Mutating a minibinder against a Kibdelosporangium DUF1330 domain-containing protein

The target is a DUF1330 domain-containing protein from Kibdelosporangium: MSAYLLVEAKVRDESAVPAYNVLAARSIAQYDGRYLVRGASAEAENGEPLPSDQVVGVIEFPSMARLKQWHRSPEYAEAMAVRDRAVDVRLLFVDGNV

The starting binder, our first baseline: MSKKEKFKEFFEYAIKQTEKHYGIKIYAKDGYLYIVANKDVSKEDIKFVKEVFAEAAEYYKKLLGIELKIKLIIKN

Predicted complex (target, then binder):
Amino acid sequence: MSAYLLVEAKVRDESAVPAYNVLAARSIAQYDGRYLVRGASAEAENGEPLPSDQVVGVIEFPSMARLKQWHRSPEYAEAMAVRDRAVDVRLLFVDGNV
Amino acid sequence: MSKKEKFKEFFEYAIKQTEKHYGIKIYAKDGYLYIVANKDVSKEDIKFVKEVFAEAAEYYKKLLGIELKIKLIIKN
Repeated sequence: MSAYLLVEAKVRDESAVPAYNVLAARSIAQYDGRYLVRGASAEAENGEPLPSDQVVGVIEFPSMARLKQWHRSPEYAEAMAVRDRAVDVRLLFVDGNV
Repeated sequence: MSKKEKFKEFFEYAIKQTEKHYGIKIYAKDGYLYIVANKDVSKEDIKFVKEVFAEAAEYYKKLLGIELKIKLIIKN
């Protein structure tokens, strides 16, 4: 059963964003992840609206085990070397086995 | 450091890490981004690398006004 990586991201430094995007996308693909939603705006039904410069992503992995393997992978570590300079990001790991 | 110099440093890092994971060489010269793939690299991997670096090149053009055109070379 699939697992989902939920991403909330805001640009910190535009100069670093393409590098992070390339490396993150590559690492996700290497661990069988698939983008369902890539960098989309989202509407809040209630509460505080999302900032206009914040985007969301949804990535499907074959399992929670594979998703966590990706997250601790040397391939993602290469992206993490750039991540904090490129974006402010929150990652949520959601198990689709319910 | 200038915005252009920062971008170049980050971009070169992304290239170097990508080259480690594929039989592909990537370099910029004379307004082109060359992607040089060994013959044994899968079509799927070549397509993926082209797509992510084309997206990065479009971002670069939007940010700095500098165009990098993708050029693919398959090496025997």

All structures and binding effects here come from computation, not measurement.

Binder Y13, in helix 1, rests against target L23, A81 and V82 and hydrogen-bonds to the backbone of E78. Should we welcome Y13->N or worry about it?

Result: Worry, as predicted binding worsens. No reliable pose emerges, perhaps because asparagine is too short and polar to cover this patch.

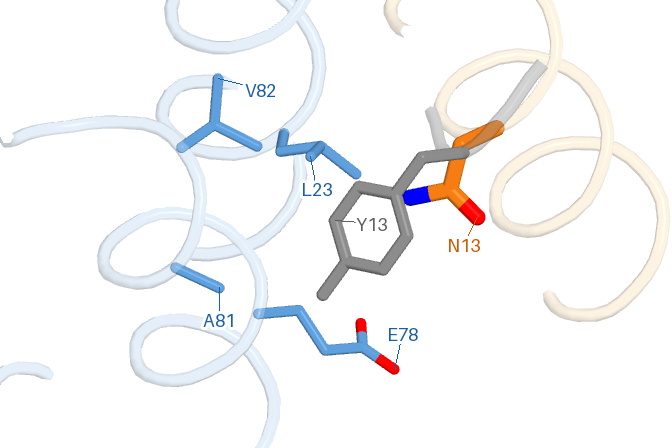
Y13->N near target L23, E78, A81 and V82, with the old side chain gray, the new one orange and target residues blue. Throughout, dashed lines are the polar contacts of just the one model drawn; the text counts only contacts that most of the models share.

Binder A56, in helix 2, grazes target P18 and V22. How would you describe the impact of A56->V?

Result: Negative, most likely. The candidate has no dependable pose, suggesting little room for a branched side chain.

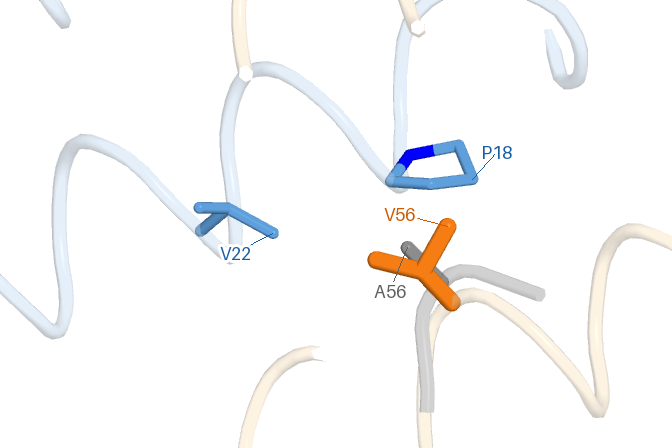
A56->V with target P18 and V22.

Binder F48, in helix 2, lies against target A25, R26 and A29. Would F48->I help or hurt the interaction?

Result: Help, by prediction, and this becomes the baseline. Isoleucine only brushes target A29, so contacts do not explain the gain; a smaller side chain may let the helix settle better.

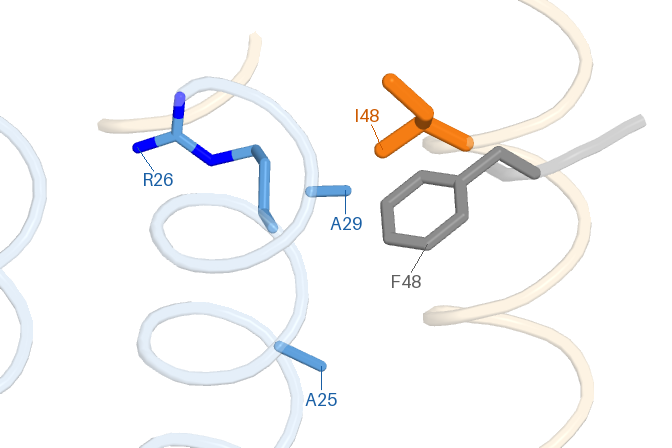
F48->I with target A25, R26 and A29.

Binder Y13 now only skims target L23, E78 and V82. Plainly put, does Y13->E help or harm binding?

Result: It harms predicted binding greatly, leaving no reliable pose. Like asparagine, glutamate gives up the ring, and its charge may also repel target E78.

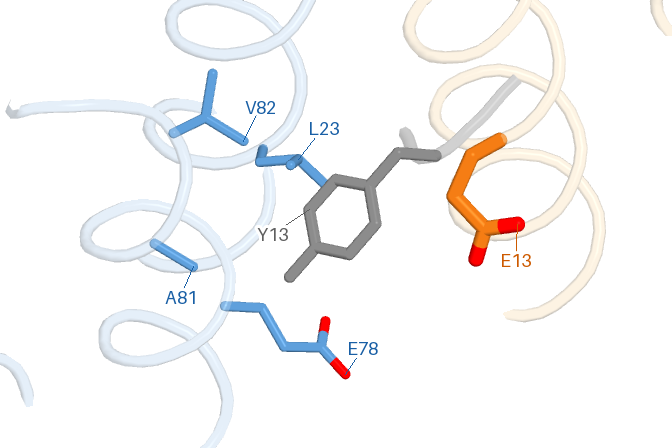
Y13->E with target L23, E78, A81 and V82.

Binder Q17, in helix 1, leans on target L23. Is the Q17->W candidate tighter or looser than the baseline?

Result: Much looser, the modelling suggests. Its placement is uncertain, possibly because tryptophan is too bulky here.

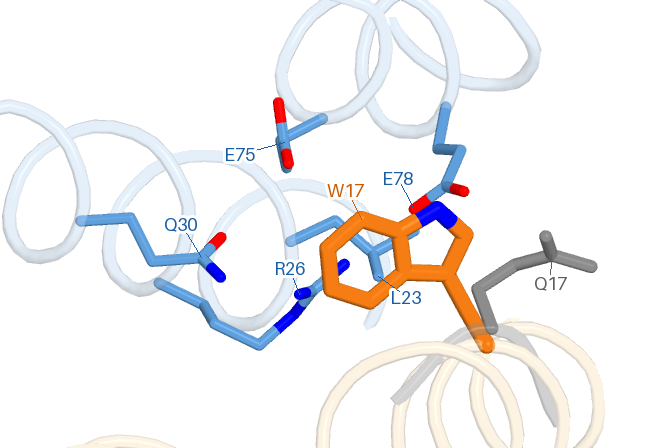
Q17->W laid onto the earlier design's pose, with target L23, R26, Q30, E75 and E78.

Binder A14, in helix 1, nestles against target A19 and V22. Should we welcome A14->L or worry about it?

Result: Worry, since binding is expected to fall sharply. No trustworthy pose appears; leucine may push the facing helices apart.

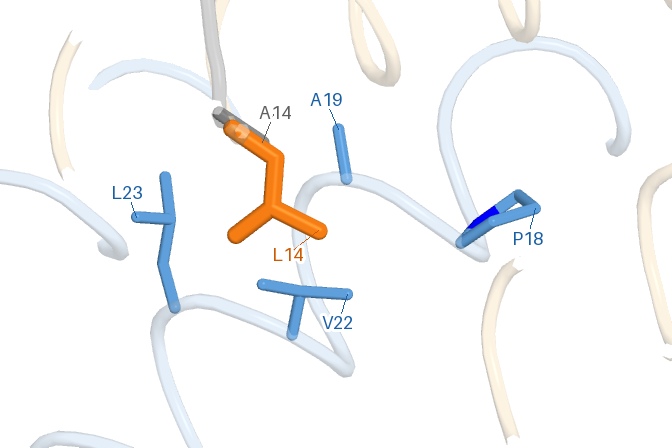
A14->L laid onto the earlier design's pose, with target P18, A19, V22 and L23.

With binder A14 still against target A19 and V22, what is the impact of A14->V?

Result: Strongly negative, most likely, again without a reliable pose. Even valine seems too large, and it also suits helices less well than alanine.

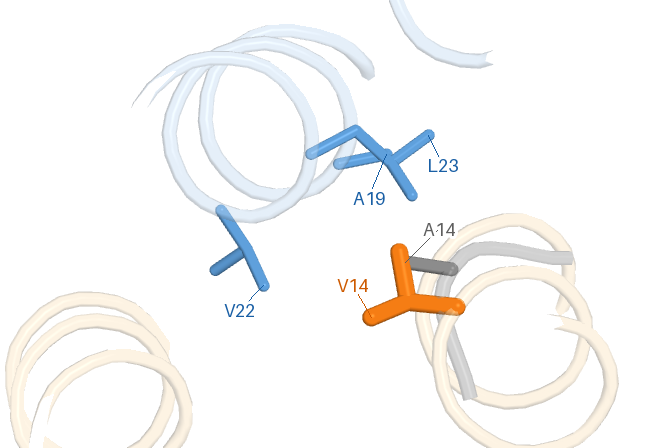
A14->V with target A19, V22 and L23.

Binder F10, in helix 1, covers target S15, A16, A19 and R85. Would F10->E help or hurt?

Result: Help, as computed, and the mutation is carried forward. Glutamate forms a salt bridge with target R85, while binder K3 switches its own from target E14 to D13. Pairing the arginine's charge appears more useful than covering it with a ring.

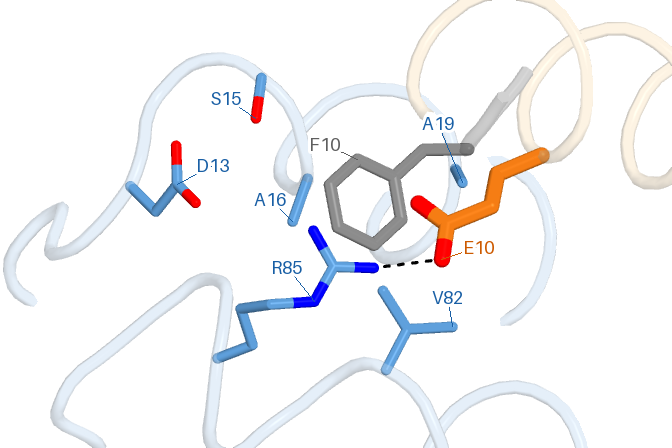
F10->E with target D13, S15, A16, A19, V82 and R85.

Binder Y59, in helix 2, sits on target E14, V17 and P18. Does Y59->K help or harm binding?

Result: It helps in the prediction and joins the baseline. Lysine touches only target E14, whose negative charge may suit it, though no salt bridge appears. Elsewhere, binder A14 gains target P18 and binder H21 gains target L23 and E78, while binder K3, F7 and F53 lose contacts, so the benefit may be partly indirect.

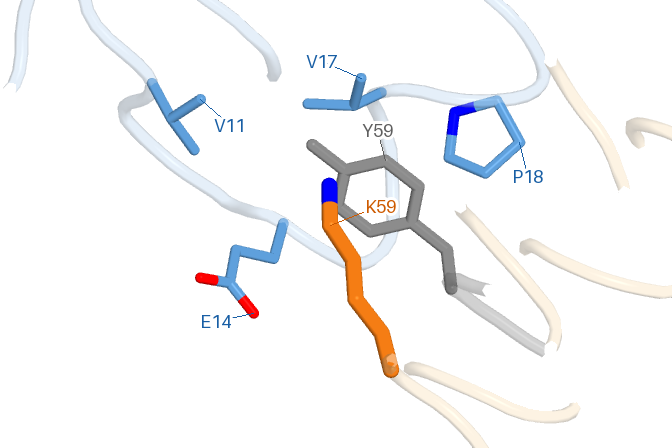
Y59->K with target V11, E14, V17 and P18.

Binder E10 meets target S15 and A16 and pairs with R85. Is the E10->V candidate tighter or looser?

Result: Far looser, by prediction. Valine just grazes target S15, and binder F7 loses contact with that serine. Valine has neither glutamate's charge nor phenylalanine's reach, which probably leaves target R85 unpartnered.

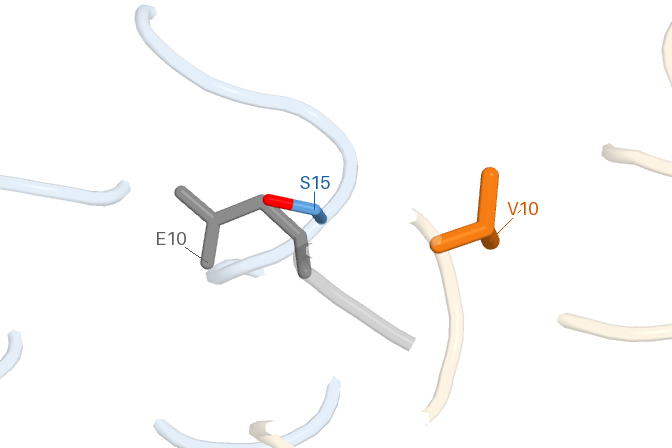
E10->V with target S15, the old binder laid onto the new pose.

Binder H21, in helix 1, touches target L23, hydrogen-bonds to E78 and makes a backbone hydrogen bond with R26. Should we welcome H21->Y or worry about it?

Result: Worry, as modelled binding declines. Tyrosine lies against target L23, R26 and E78 and keeps the E78 bond, but the backbone bond disappears, as does binder D45's salt bridge to target R26. The larger ring may disturb that arginine.

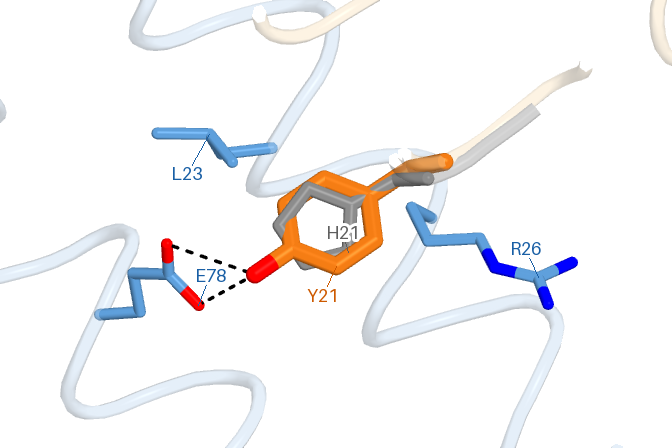
H21->Y with target L23, R26 and E78.

Binder K47, in helix 2, makes no lasting contact with the target. What is the impact of K47->E?

Result: Negative, most likely. Glutamate makes none either, but binder I48 shifts from target Y35 to A25 and binder E55 loses its salt bridge to target R38. The charge reversal may act indirectly on helix 2.

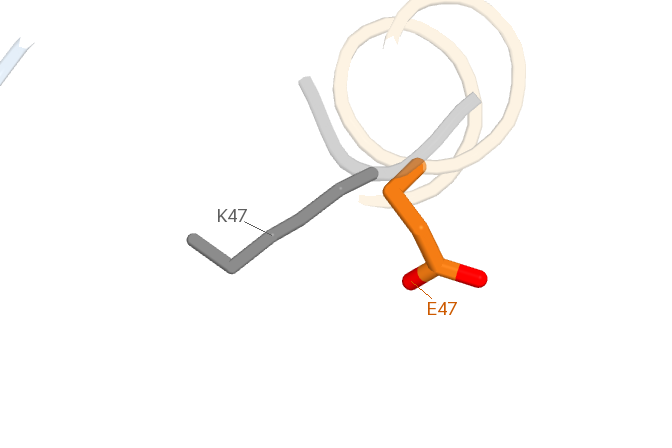
K47->E, with no target residue close enough to be drawn.

In the current baseline, binder A14 sits against target P18 and A19. Would A14->L help or hurt in this setting?

Result: Hurt, as computed, though less severely than before. Leucine keeps those contacts and adds target V22, while binder V52 loses target N21 and V22 and binder I48 loses target Y35. Despite gains elsewhere, the added bulk seems to displace helix 2.

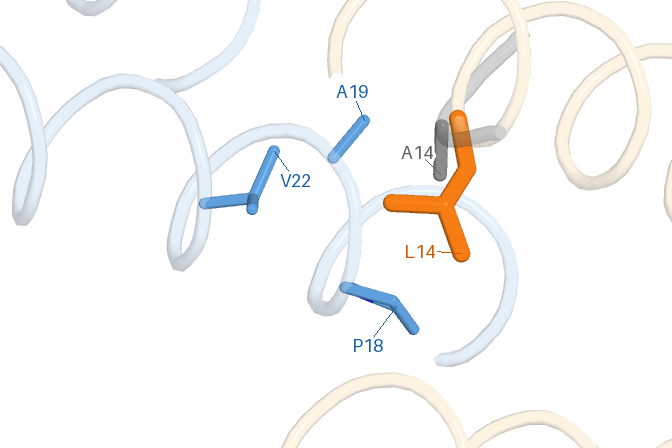
A14->L with target P18, A19 and V22.

Binder I48 rests on target Y35, a strand residue. Does I48->W help or harm binding?

Result: It harms predicted binding. Tryptophan reaches target N21, A25 and R38 and hydrogen-bonds to the N21 backbone, but binder E51 and E55 lose their salt bridges to target R38. With phenylalanine also trailing isoleucine, large rings seem a poor fit.

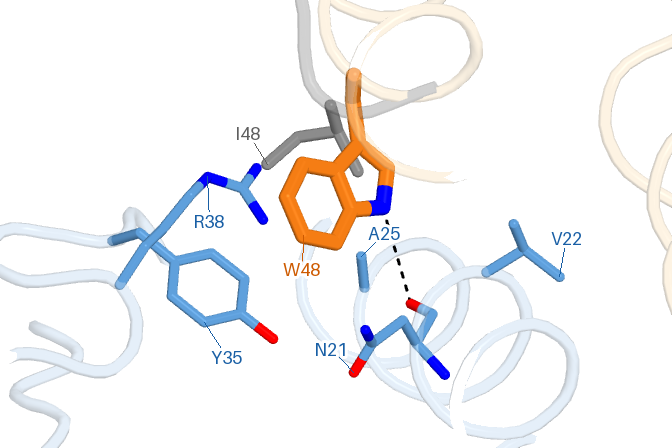
I48->W with target N21, V22, A25, Y35 and R38.

Binder Y22, in helix 1, lies against target V22 and R26, with hydrogen bonding to their backbone. Is the Y22->R candidate tighter or looser?

Result: Much looser, by prediction. Those contacts vanish, and binder H21 loses target L23. The new arginine sits near target R26, so repulsion probably compounds the loss of the ring.

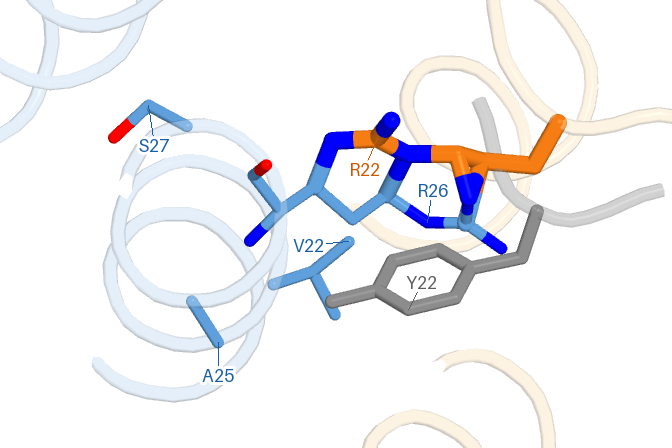
Y22->R with target V22, A25, R26 and S27.

Binder E10 still touches target S15 and A16 and bridges to R85. Should we welcome E10->D or worry about it?

Result: Neither, as predicted binding is about unchanged, and the baseline keeps glutamate. Aspartate retains the bridge to target R85 and hydrogen-bonds to S15. However, it nears the like charge of target D13, and binder K6 nears target R85, so the effects may cancel.

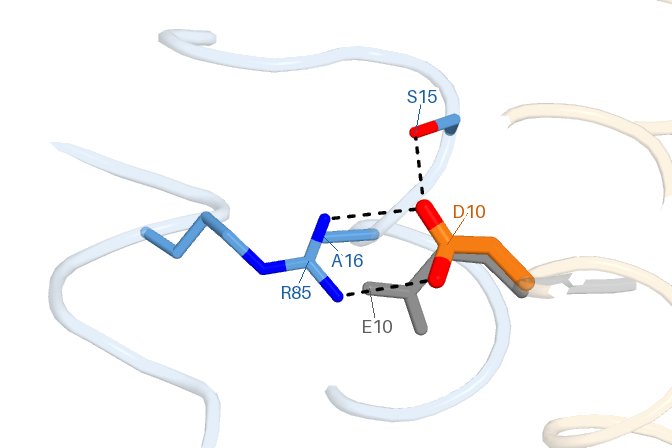
E10->D with target S15, A16 and R85.

Binder E51, in helix 2, forms a salt bridge with target R38. What is the impact of E51->Q?

Result: Negative, most likely. Glutamine is similar in size but only brushes the arginine, which points to the charge as the useful feature.

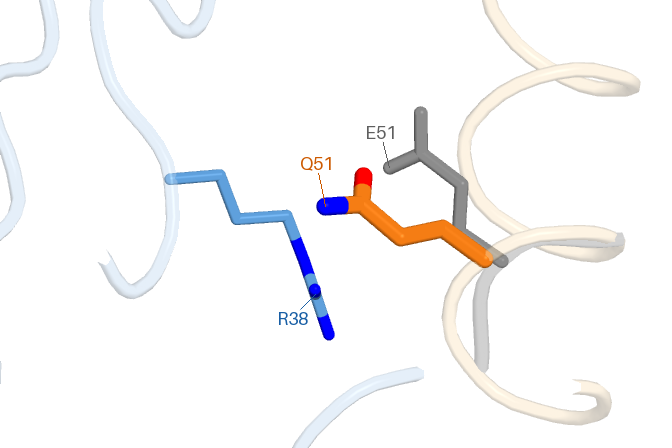
E51->Q with target R38.

The best design carries F10->E/F48->I/Y59->K and is predicted to bind far better than the start, with a confidently modelled interface: MSKKEKFKEEFEYAIKQTEKHYGIKIYAKDGYLYIVANKDVSKEDIKIVKEVFAEAAEKYKKLLGIELKIKLIIKN

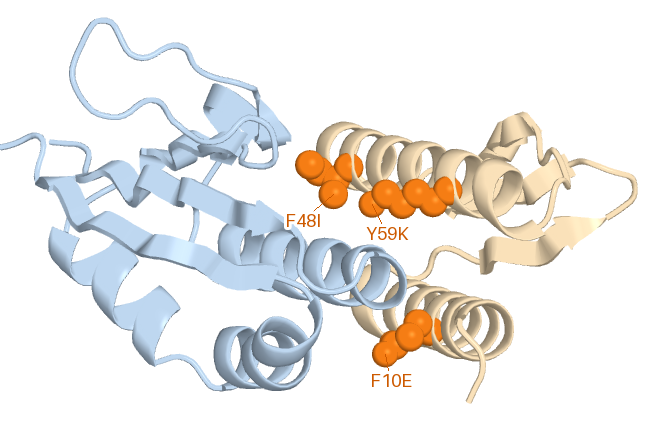
The final complex, target pale blue and binder pale orange, with side chains that differ from the start as orange spheres.

The predictions favor a close nonpolar fit along the target helix bearing P18, A19, V22 and L23. Binder positions 14 and 56 do best as alanine, with V52 packing alongside. Tyrosine is preferred at binder 13 and 22, glutamine over tryptophan at 17, histidine over tyrosine at 21, and isoleucine over large rings at 48.

Around that center, they favor complementary charges: glutamate or aspartate at binder 10 for target R85, binder E51 and E55 for target R38, binder D45 for target R26, and lysines at binder 6 and 59 near target D13 and E14. They argue against crowding the center, removing the acid at binder 10 or 51, placing a positive charge beside target R26, and reversing the charge of binder K47, even though it makes no steady contact.